# Reading an Interface One Replacement at a Time: A Nanobody against Protein-tyrosine-phosphatase

The target is Protein-tyrosine-phosphatase from Notothenioidei, possibly one domain of the full protein.

Target: MLQLCQVTRSLFISNCRSACSEELLQRENITFVINVSKKQPFPADVQRWQTLRIPVYDDPNEDLLSHFDRSADSIQQEALRGGRSLVYCKNGRSRSATICIAYLMKHREMKLFEAKLVRNI

Starting binder, a nanobody numbered sequentially along the chain: QVQLQESGGGLVQAGGSLRLSCAASAALSSFLVMGWYRQAPGKERAAAAAANIFGGTEAADSVKGRFTISRDNAKNTVYLQMNSLKPEDTAVYYCAALSYRGVATLYWGQGTQVTVSS

Co-folded model of the target and the binder:
């Protein structure tokens, strides 16, 4: 089932298969696409989107920490200018969820008691 | 793989103070958020205070202004300074940490008892 899961008014998360559906991205008015993977593709007509690749494997030893500030700030800047961001990795459950949580903690005052709910995205 | 060990609980009179410590077996930079939950007798575990990796902090309304969370990265330890304690603060206090290494995983400590007598 292809779907983009909404995290905030302006932030979505998905797996790669859903993120590569240009129709779905257009329907949800996605303007910025963050790909948290080394090998997963961008949507075919990538020139239509602002994009950012965070080139990490799904591996506990990968350095996600060095990407938190830039990615969180980029998501916030897109939200402030009225855009809508999509963050994805292969399965949409680990790397992309981590980036979304980092954004929420930095810019949206995410509460600790809400953190466990985001794990289920 | 991550272990969290709480300490510093005990018996204290109302109006008193306690400082809880949570020592982590991994660097604190491994966690997006660390904090404290508490569970009073007959109640569900509820959030008390948390700090995120960016330095932001949060406290439940019932403890705001009285509880302060802090981190010591060199010691891999998070502290909860509890001031102006009330009998309703009596609970088991659990350290919790959300790891982002690999699959996002929420780790819990074993809990430390805090008892506030009137």
């Amino acid at each position: 089932m292809l779907q983009l899961c909404q995290v905030t008014r302006s932030l979505f998360i998905s797996n790669c298969r859903s993120a590569c559906s240009e129709e779905l991205l257009q329907r949800e008015n996605i303007t910025f696409v963050i790909n948290v993977s080394k090998k997963q593709p961008f949507p075919a007509d990538v020139q239509r989107w602002q994009t950012l690749r965070i080139p990490v494997y799904d591996d506990p030893n990968e350095d996600l920490l060095s990407h938190f500030d830039r990615s969180a700030d980029s998501i916030q800047q897109e939200a402030l200018r009225g855009g809508r961001s999509l963050v994805y990795c292969k399965n949409g459950r680990s790397r992309s969820a981590t980036i979304c949580i980092a954004y929420l903690m930095k810019h949206r005052e995410m509460k600790l008691f809400e953190a466990k709910l985001v794990r289920n995205i | 793989q991550v272990q969290l060990q709480e300490s510093g609980g005990g018996l204290v009179q109302a109006g008193g103070s306690l400082r809880l410590s949570c020592a982590a077996s991994a660097a604190l930079s491994s966690f997006l958020v660390m904090g404290w939950y508490r569970q009073a007798p007959g109640k569900e575990r509820a959030a008390a205070a948390a700090a995120n990796i960016f330095g932001g902090t949060e406290a439940a309304d019932s403890v705001k202004g009285r509880f302060t969370i802090s981190r010591d990265n060199a010691k891999n330890t998070v502290y909860l300074q509890m001031n102006s304690l009330k009998p309703e603060d009596t609970a088991v206090y659990y350290c919790a940490a959300l790891s982002y290494r690999g699959v996002a995983t929420l780790y819990w400590g074993q809990g430390t008892q805090v008892t506030v007598s009137s």

Every structure and every binding outcome below is computed; none has been measured in a laboratory.

## p.Arg101Glu

Under p.Arg101Glu, the interface with the target is predicted to become weaker. The starting design remains the baseline. Position 101 lies in CDR3, and the replacement swaps a positive side chain for a negative one. Neither the baseline nor the variant has a reliably predicted placement on the target, so there are no contacts to compare. The charge reversal is the obvious change, but nothing here shows how it acts.

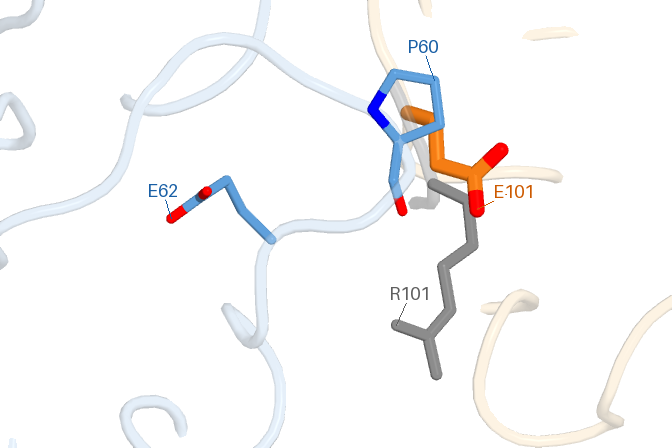
Close-up of p.Arg101Glu, with the old side chain in gray, the new one in orange and the target's Pro60 and Glu62 in blue. These views use one predicted model apiece and draw its polar contacts as dashes; the text goes by what most predictions agree on, which may be fewer bonds.

## p.Ala104Pro

Tried p.Ala104Pro; binding to the target rises by a large margin, per model. The variant becomes the baseline. Position 104 is also in CDR3. Ala104 has no dependable placement, whereas Pro104 rests against the target's Ser94, Ala97, Thr98 and Ile101, and against Arg119, to which its backbone also hydrogen-bonds. Because the earlier placement is unresolved, these contacts show what proline does here, but not why it outperforms alanine.

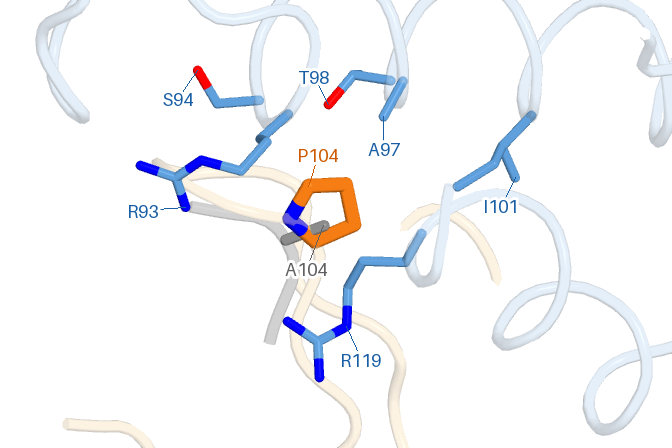
Close-up of p.Ala104Pro, with the target's Arg93, Ser94, Ala97, Thr98, Ile101 and Arg119.

## p.Tyr100Glu

As long as p.Tyr100Glu is included, the binder is predicted to underperform the running best by a wide margin. The baseline stands. In the baseline, Tyr100 of CDR3 lies against the target's Leu64, Phe68 and Thr98. With Glu100, the predicted placement is no longer reliable. A likely reason is that glutamate puts a negative charge, and no aromatic ring, beside a largely nonpolar patch.

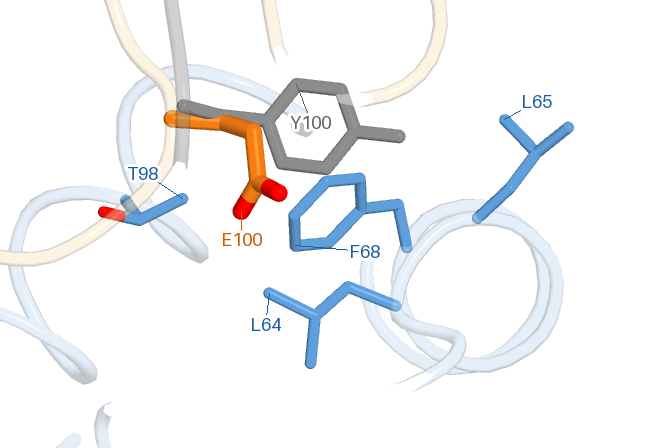
Close-up of p.Tyr100Glu, with the target's Leu64, Leu65, Phe68 and Thr98.

## p.Phe54Tyr

If the binder undergoes p.Phe54Tyr, its complex with the target is expected to form far less readily. The baseline is kept. Phe54, in CDR2, touches the target's Phe68, Asp69, Ala102, Met105 and Lys106. Tyr54 keeps the last three and adds a side-chain hydrogen bond to the backbone of Ala102, but it loses Phe68 and Asp69. Elsewhere, the binder's Leu32 loses Ala102.

The two side chains differ by a single hydroxyl. Its polarity probably suits this mostly nonpolar surface poorly, and the new hydrogen bond does not appear to make up for that.

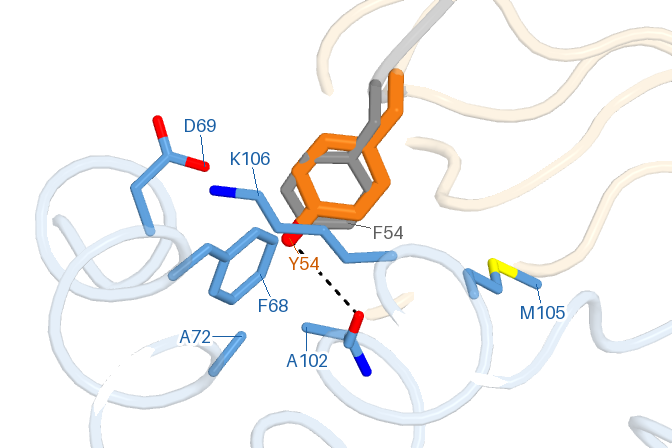
Close-up of p.Phe54Tyr, with the target's Phe68, Asp69, Ala72, Ala102, Met105 and Lys106.

## p.Ile53Met

For this binder, p.Ile53Met hinders binding, according to the prediction. The baseline does not change. Ile53 sits beside Phe54 in CDR2 and meets the target's Leu65 and Phe68. Met53 meets the same two residues, and both side chains are nonpolar, so the contacts at this position do not explain the drop. The one listed difference is elsewhere: the binder's Leu32 loses its contact with Ala102, which may contribute.

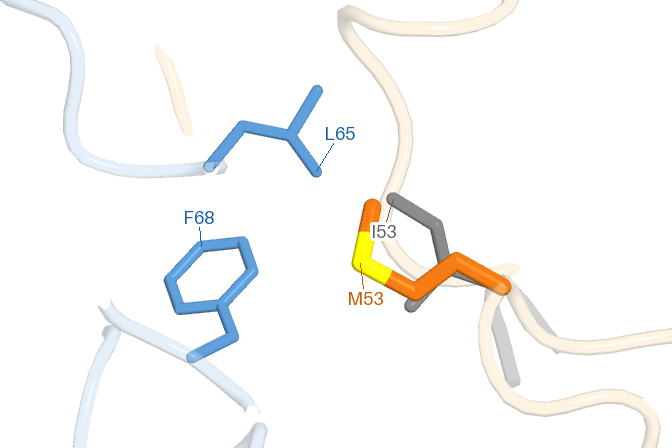
Close-up of p.Ile53Met, with the target's Leu65 and Phe68.

## p.Leu32Lys

Binding to the target after p.Leu32Lys: much reduced, tentatively, in the model. The baseline holds. Leu32 belongs to CDR1 and nestles among the target's Phe68, Ile101, Ala102 and Met105, all nonpolar. With Lys32, the variant has no trustworthy placement. The plain inference is that a positively charged side chain is a poor replacement for a greasy one in such surroundings.

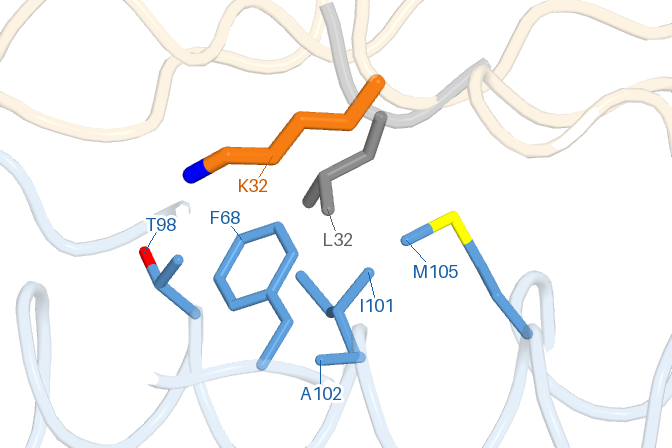
Close-up of p.Leu32Lys, with the target's Phe68, Thr98, Ile101, Ala102 and Met105.

## p.Phe54Leu

Under p.Phe54Leu, the interface with the target is predicted to become much weaker. The baseline is unchanged. Leu54 still reaches the target's Phe68, Met105 and Lys106, but it gives up Asp69 and Ala102. Around it, the binder's Leu32 exchanges Ala102 for Thr98, and Tyr37 loses Leu112. Leucine is nonpolar, as phenylalanine is, so polarity cannot be the problem this time. Its smaller size and missing aromatic ring are the likelier causes.

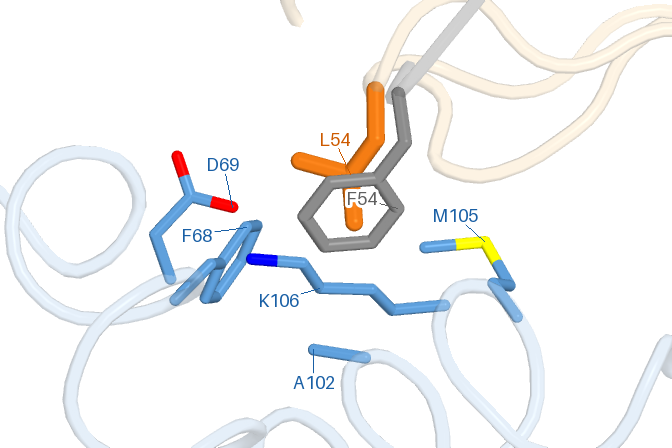
Close-up of p.Phe54Leu, with the target's Phe68, Asp69, Ala102, Met105 and Lys106.

## p.Gly102Ala

Tried p.Gly102Ala; binding to the target drops sharply, per model. The baseline stays in place. Gly102, in CDR3, makes only marginal contact with the target's Pro60, Ser94 and Thr98. Ala102 in the binder (not to be confused with the target's own Ala102) leaves the complex without a dependable placement. Alanine adds just one methyl group, so there may be little room for a side chain here. Few contacts at a position need not mean freedom to change it.

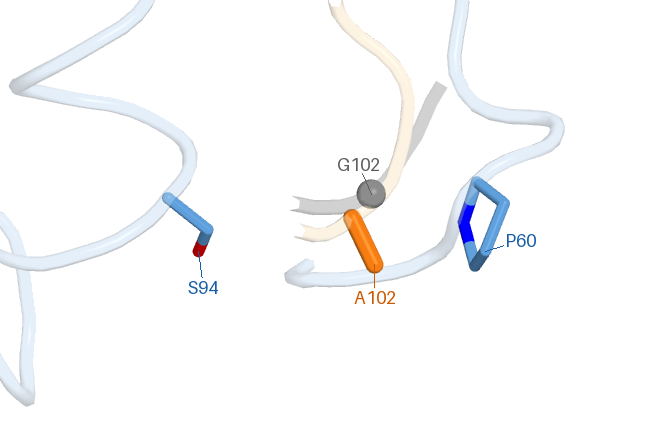
Close-up of p.Gly102Ala, with the target's Pro60 and Ser94.

## p.Asn52Asp

As long as p.Asn52Asp is included, the binder is predicted to track the running best closely. With no clear gain, the baseline is retained. Asn52, in CDR2, lies against the target's Met105. Asp52 is similar in size but negatively charged, and its contact with Met105 is only slight. The binder's Glu58 also loses a side-chain hydrogen bond to the backbone of Leu112. These losses seem to cost little in the prediction, and the contacts do not say why.

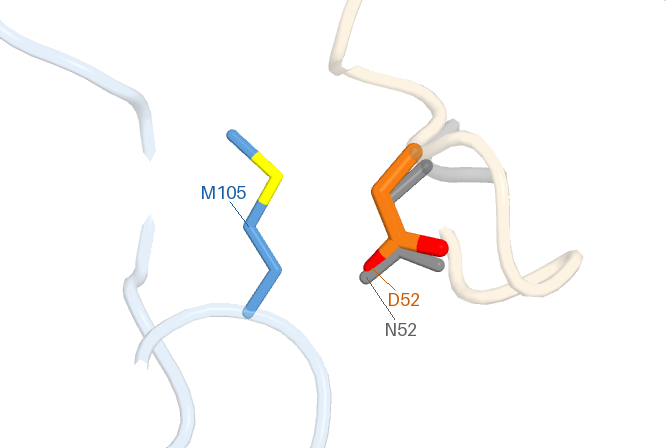
Close-up of p.Asn52Asp, with the target's Met105.

## p.Val33Ala

If the binder undergoes p.Val33Ala, its complex with the target is expected to form more readily. The variant becomes the baseline, which now carries both Pro104 and Ala33. Position 33 is in CDR1, and either side chain touches the target's Met105 and Leu112. The differences lie nearby: the binder's Leu106 gains contact with Leu112, while Leu32 loses Met105. Perhaps the smaller alanine lets its neighbors settle differently, with a net benefit.

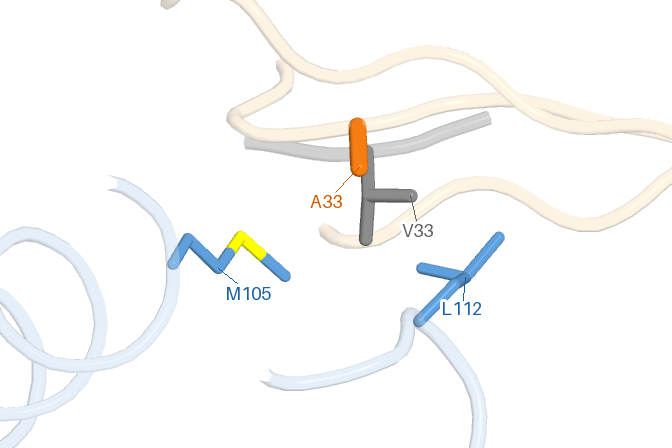
Close-up of p.Val33Ala, with the target's Met105 and Leu112.

## p.Leu106Tyr

For this binder, p.Leu106Tyr is predicted to be binding-neutral. The baseline carries on. Leu106, in CDR3, contacts the target's Leu112 and Phe113. Tyr106 keeps Leu112, exchanges Phe113 for Val118, and adds a side-chain hydrogen bond to the backbone of Leu112.

Elsewhere in the binder, Leu32 gains Met105, Tyr37 loses its hydrogen bond to the backbone of Phe113, and Pro104 loses Ser94 and Thr98. Gains and losses may simply offset each other.

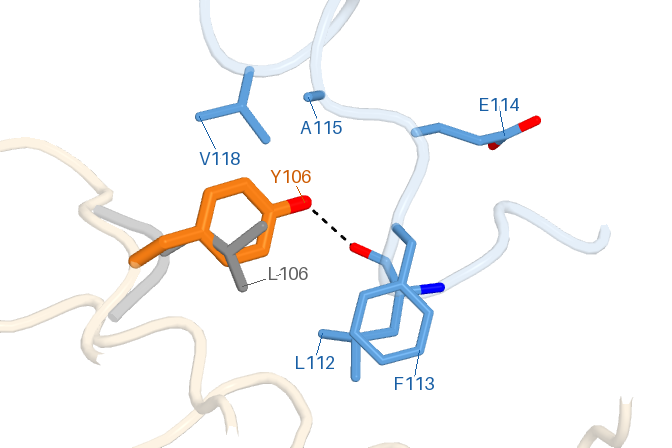
Close-up of p.Leu106Tyr, with the target's Leu112, Phe113, Glu114, Ala115 and Val118.

## p.Pro104Ala

Binding to the target after p.Pro104Ala: essentially unchanged, tentatively, in the model. The baseline keeps its proline. This variant restores the original alanine, now alongside Ala33. The side-chain contacts with the target's Ser94, Ala97, Thr98 and Ile101 disappear, but the backbone hydrogen bond to Arg119 survives. In addition, the binder's Tyr100 exchanges Thr98 for Leu65, and Ala33 loses Leu112.

The surviving bond comes from the backbone, which may be why alanine copes. The large benefit predicted for proline earlier therefore depends on context.

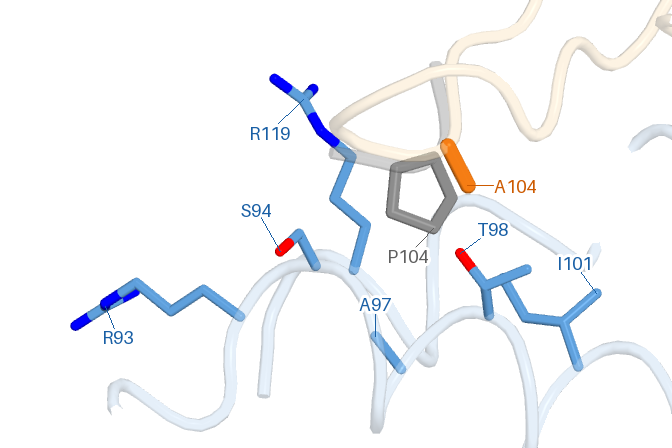
Close-up of p.Pro104Ala, with the target's Arg93, Ser94, Ala97, Thr98, Ile101 and Arg119.

## p.Phe54Tyr, now alongside Ala33

Under p.Phe54Tyr, the interface with the target is again predicted to become much weaker. The baseline remains. Here Phe54 touches the target's Phe68, Ala102, Met105 and Lys106, and Tyr54 loses only Phe68. No compensating hydrogen bond appears this time. The result matches the earlier test and again suggests that a hydroxyl is unwelcome at this spot.

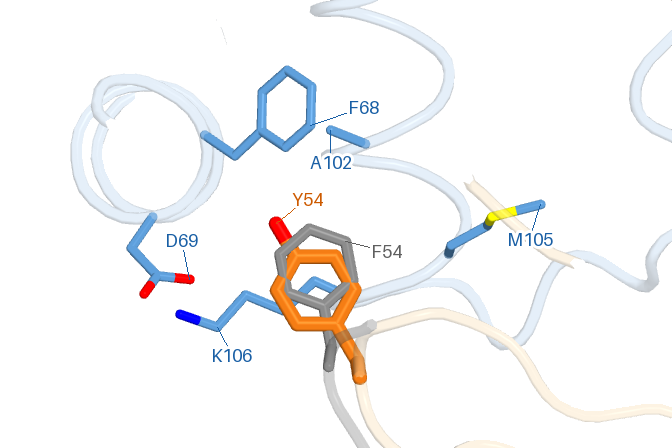
Close-up of p.Phe54Tyr in the Ala33 background, with the target's Phe68, Asp69, Ala102, Met105 and Lys106.

## p.Phe54Val

Tried p.Phe54Val; binding to the target drops heavily, per model. The baseline survives. Val54 holds on to the target's Met105 and Lys106 but loses Phe68 and Ala102. Other parts of the binder pick up contacts, Leu32 with Thr98 and Val103 with Arg93, while Pro104 loses Ser94. Valine is nonpolar but much smaller than phenylalanine and has no ring, so it probably covers too little of this surface.

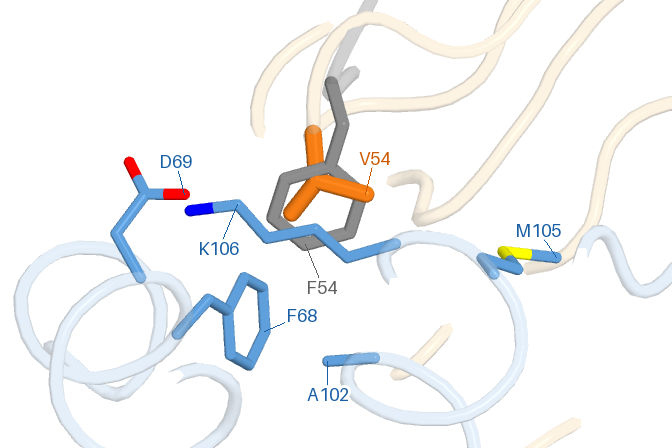
Close-up of p.Phe54Val, with the target's Phe68, Asp69, Ala102, Met105 and Lys106.

## p.Gly35Tyr

As long as p.Gly35Tyr is included, the binder is predicted to stay level with the running best. The baseline is not replaced. Gly35, in CDR1, has only a faint contact with the target's Leu112. The far larger Tyr35 is hardly more engaged, grazing Met105, Leu112 and Ala115.

Around it, the binder's Leu32 gains Met105, and Asn52 gains a side-chain hydrogen bond to that residue's backbone. Against this, Ala33 loses Leu112, and Tyr37 and Glu58 lose their hydrogen bonds to the backbones of Phe113 and Leu112. The mixed changes may roughly cancel.

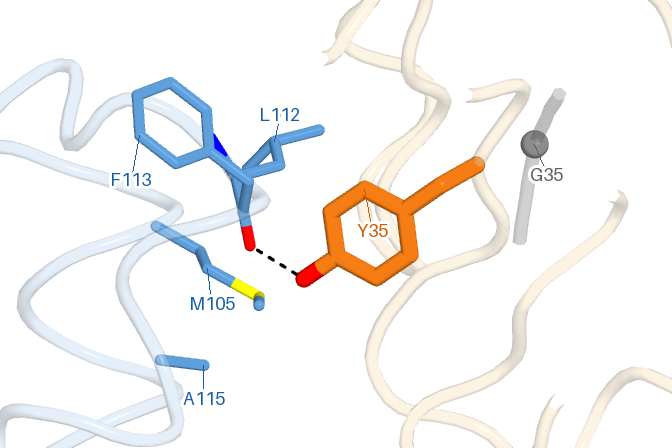
Close-up of p.Gly35Tyr, with the target's Met105, Leu112, Phe113 and Ala115.

## p.Tyr100Leu

If the binder undergoes p.Tyr100Leu, its complex with the target is expected to form far less readily. The baseline is unaltered. Leu100 keeps the target's Phe68 and Thr98 but loses Leu64, while the binder's Phe54 gains Asp69. Leucine is nonpolar, so avoiding charge is not enough at this position. The loss of tyrosine's larger, aromatic side chain is a reasonable explanation.

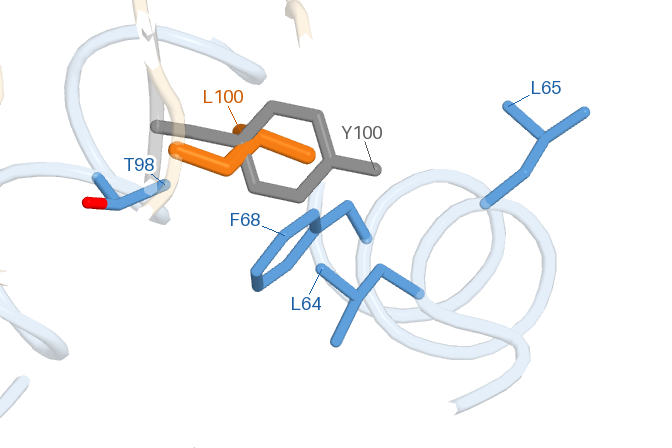
Close-up of p.Tyr100Leu, with the target's Leu64, Leu65, Phe68 and Thr98.

## The final design

The overall best is the starting nanobody with p.Val33Ala/p.Ala104Pro. It is predicted to bind far better than the start, and its placement on the target is predicted with confidence. Whether it binds in reality is unknown.

Final binder: QVQLQESGGGLVQAGGSLRLSCAASAALSSFLAMGWYRQAPGKERAAAAAANIFGGTEAADSVKGRFTISRDNAKNTVYLQMNSLKPEDTAVYYCAALSYRGVPTLYWGQGTQVTVSS

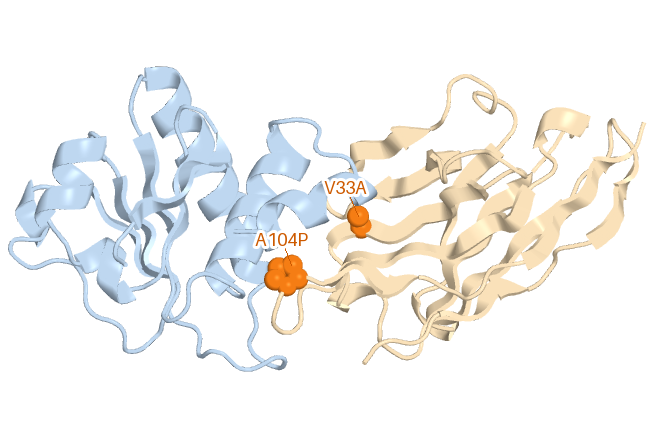
The whole final complex, with the target in pale blue, the binder in pale orange and the side chains that differ from the start as orange spheres.

## What this target wants from a binder

The predictions favor a binder that covers a largely nonpolar surface formed by the target's Phe68, Ala102, Met105, Leu112 and their neighbors. Phe54 is the most thoroughly tested position: tyrosine, leucine and valine all fare far worse, which favors a large aromatic side chain without a hydroxyl. Tyr100 is different. It keeps its hydroxyl, and both glutamate and leucine are strongly disfavored there.

Leu32 should stay nonpolar, or at least not become lysine, the only replacement tried. Ile53 is preferred over methionine, for reasons the contacts leave open. Gly102 is best left alone, since even alanine is predicted to be very costly. At position 33, small alanine is favored over valine.

Position 104 calls for more caution. Proline helps greatly in the first background, yet alanine does about as well once Ala33 is present. The shared feature there is the backbone hydrogen bond to the target's Arg119. Positions 35, 52 and 106 tolerate the single replacement tried at each, without a predicted gain.

In the final model, Tyr37 and Glu58 also form side-chain hydrogen bonds to the backbones of Phe113 and Leu112, but neither residue was itself replaced. Arg101 contacts Pro60 and hydrogen-bonds to its backbone. Glutamate at 101 was tested only in the starting design, so that lesson remains provisional.

Above all, the predictions advise against placing charge at positions 32 and 100, trimming the aromatic residues at 54 and 100, or adding a side chain at 102.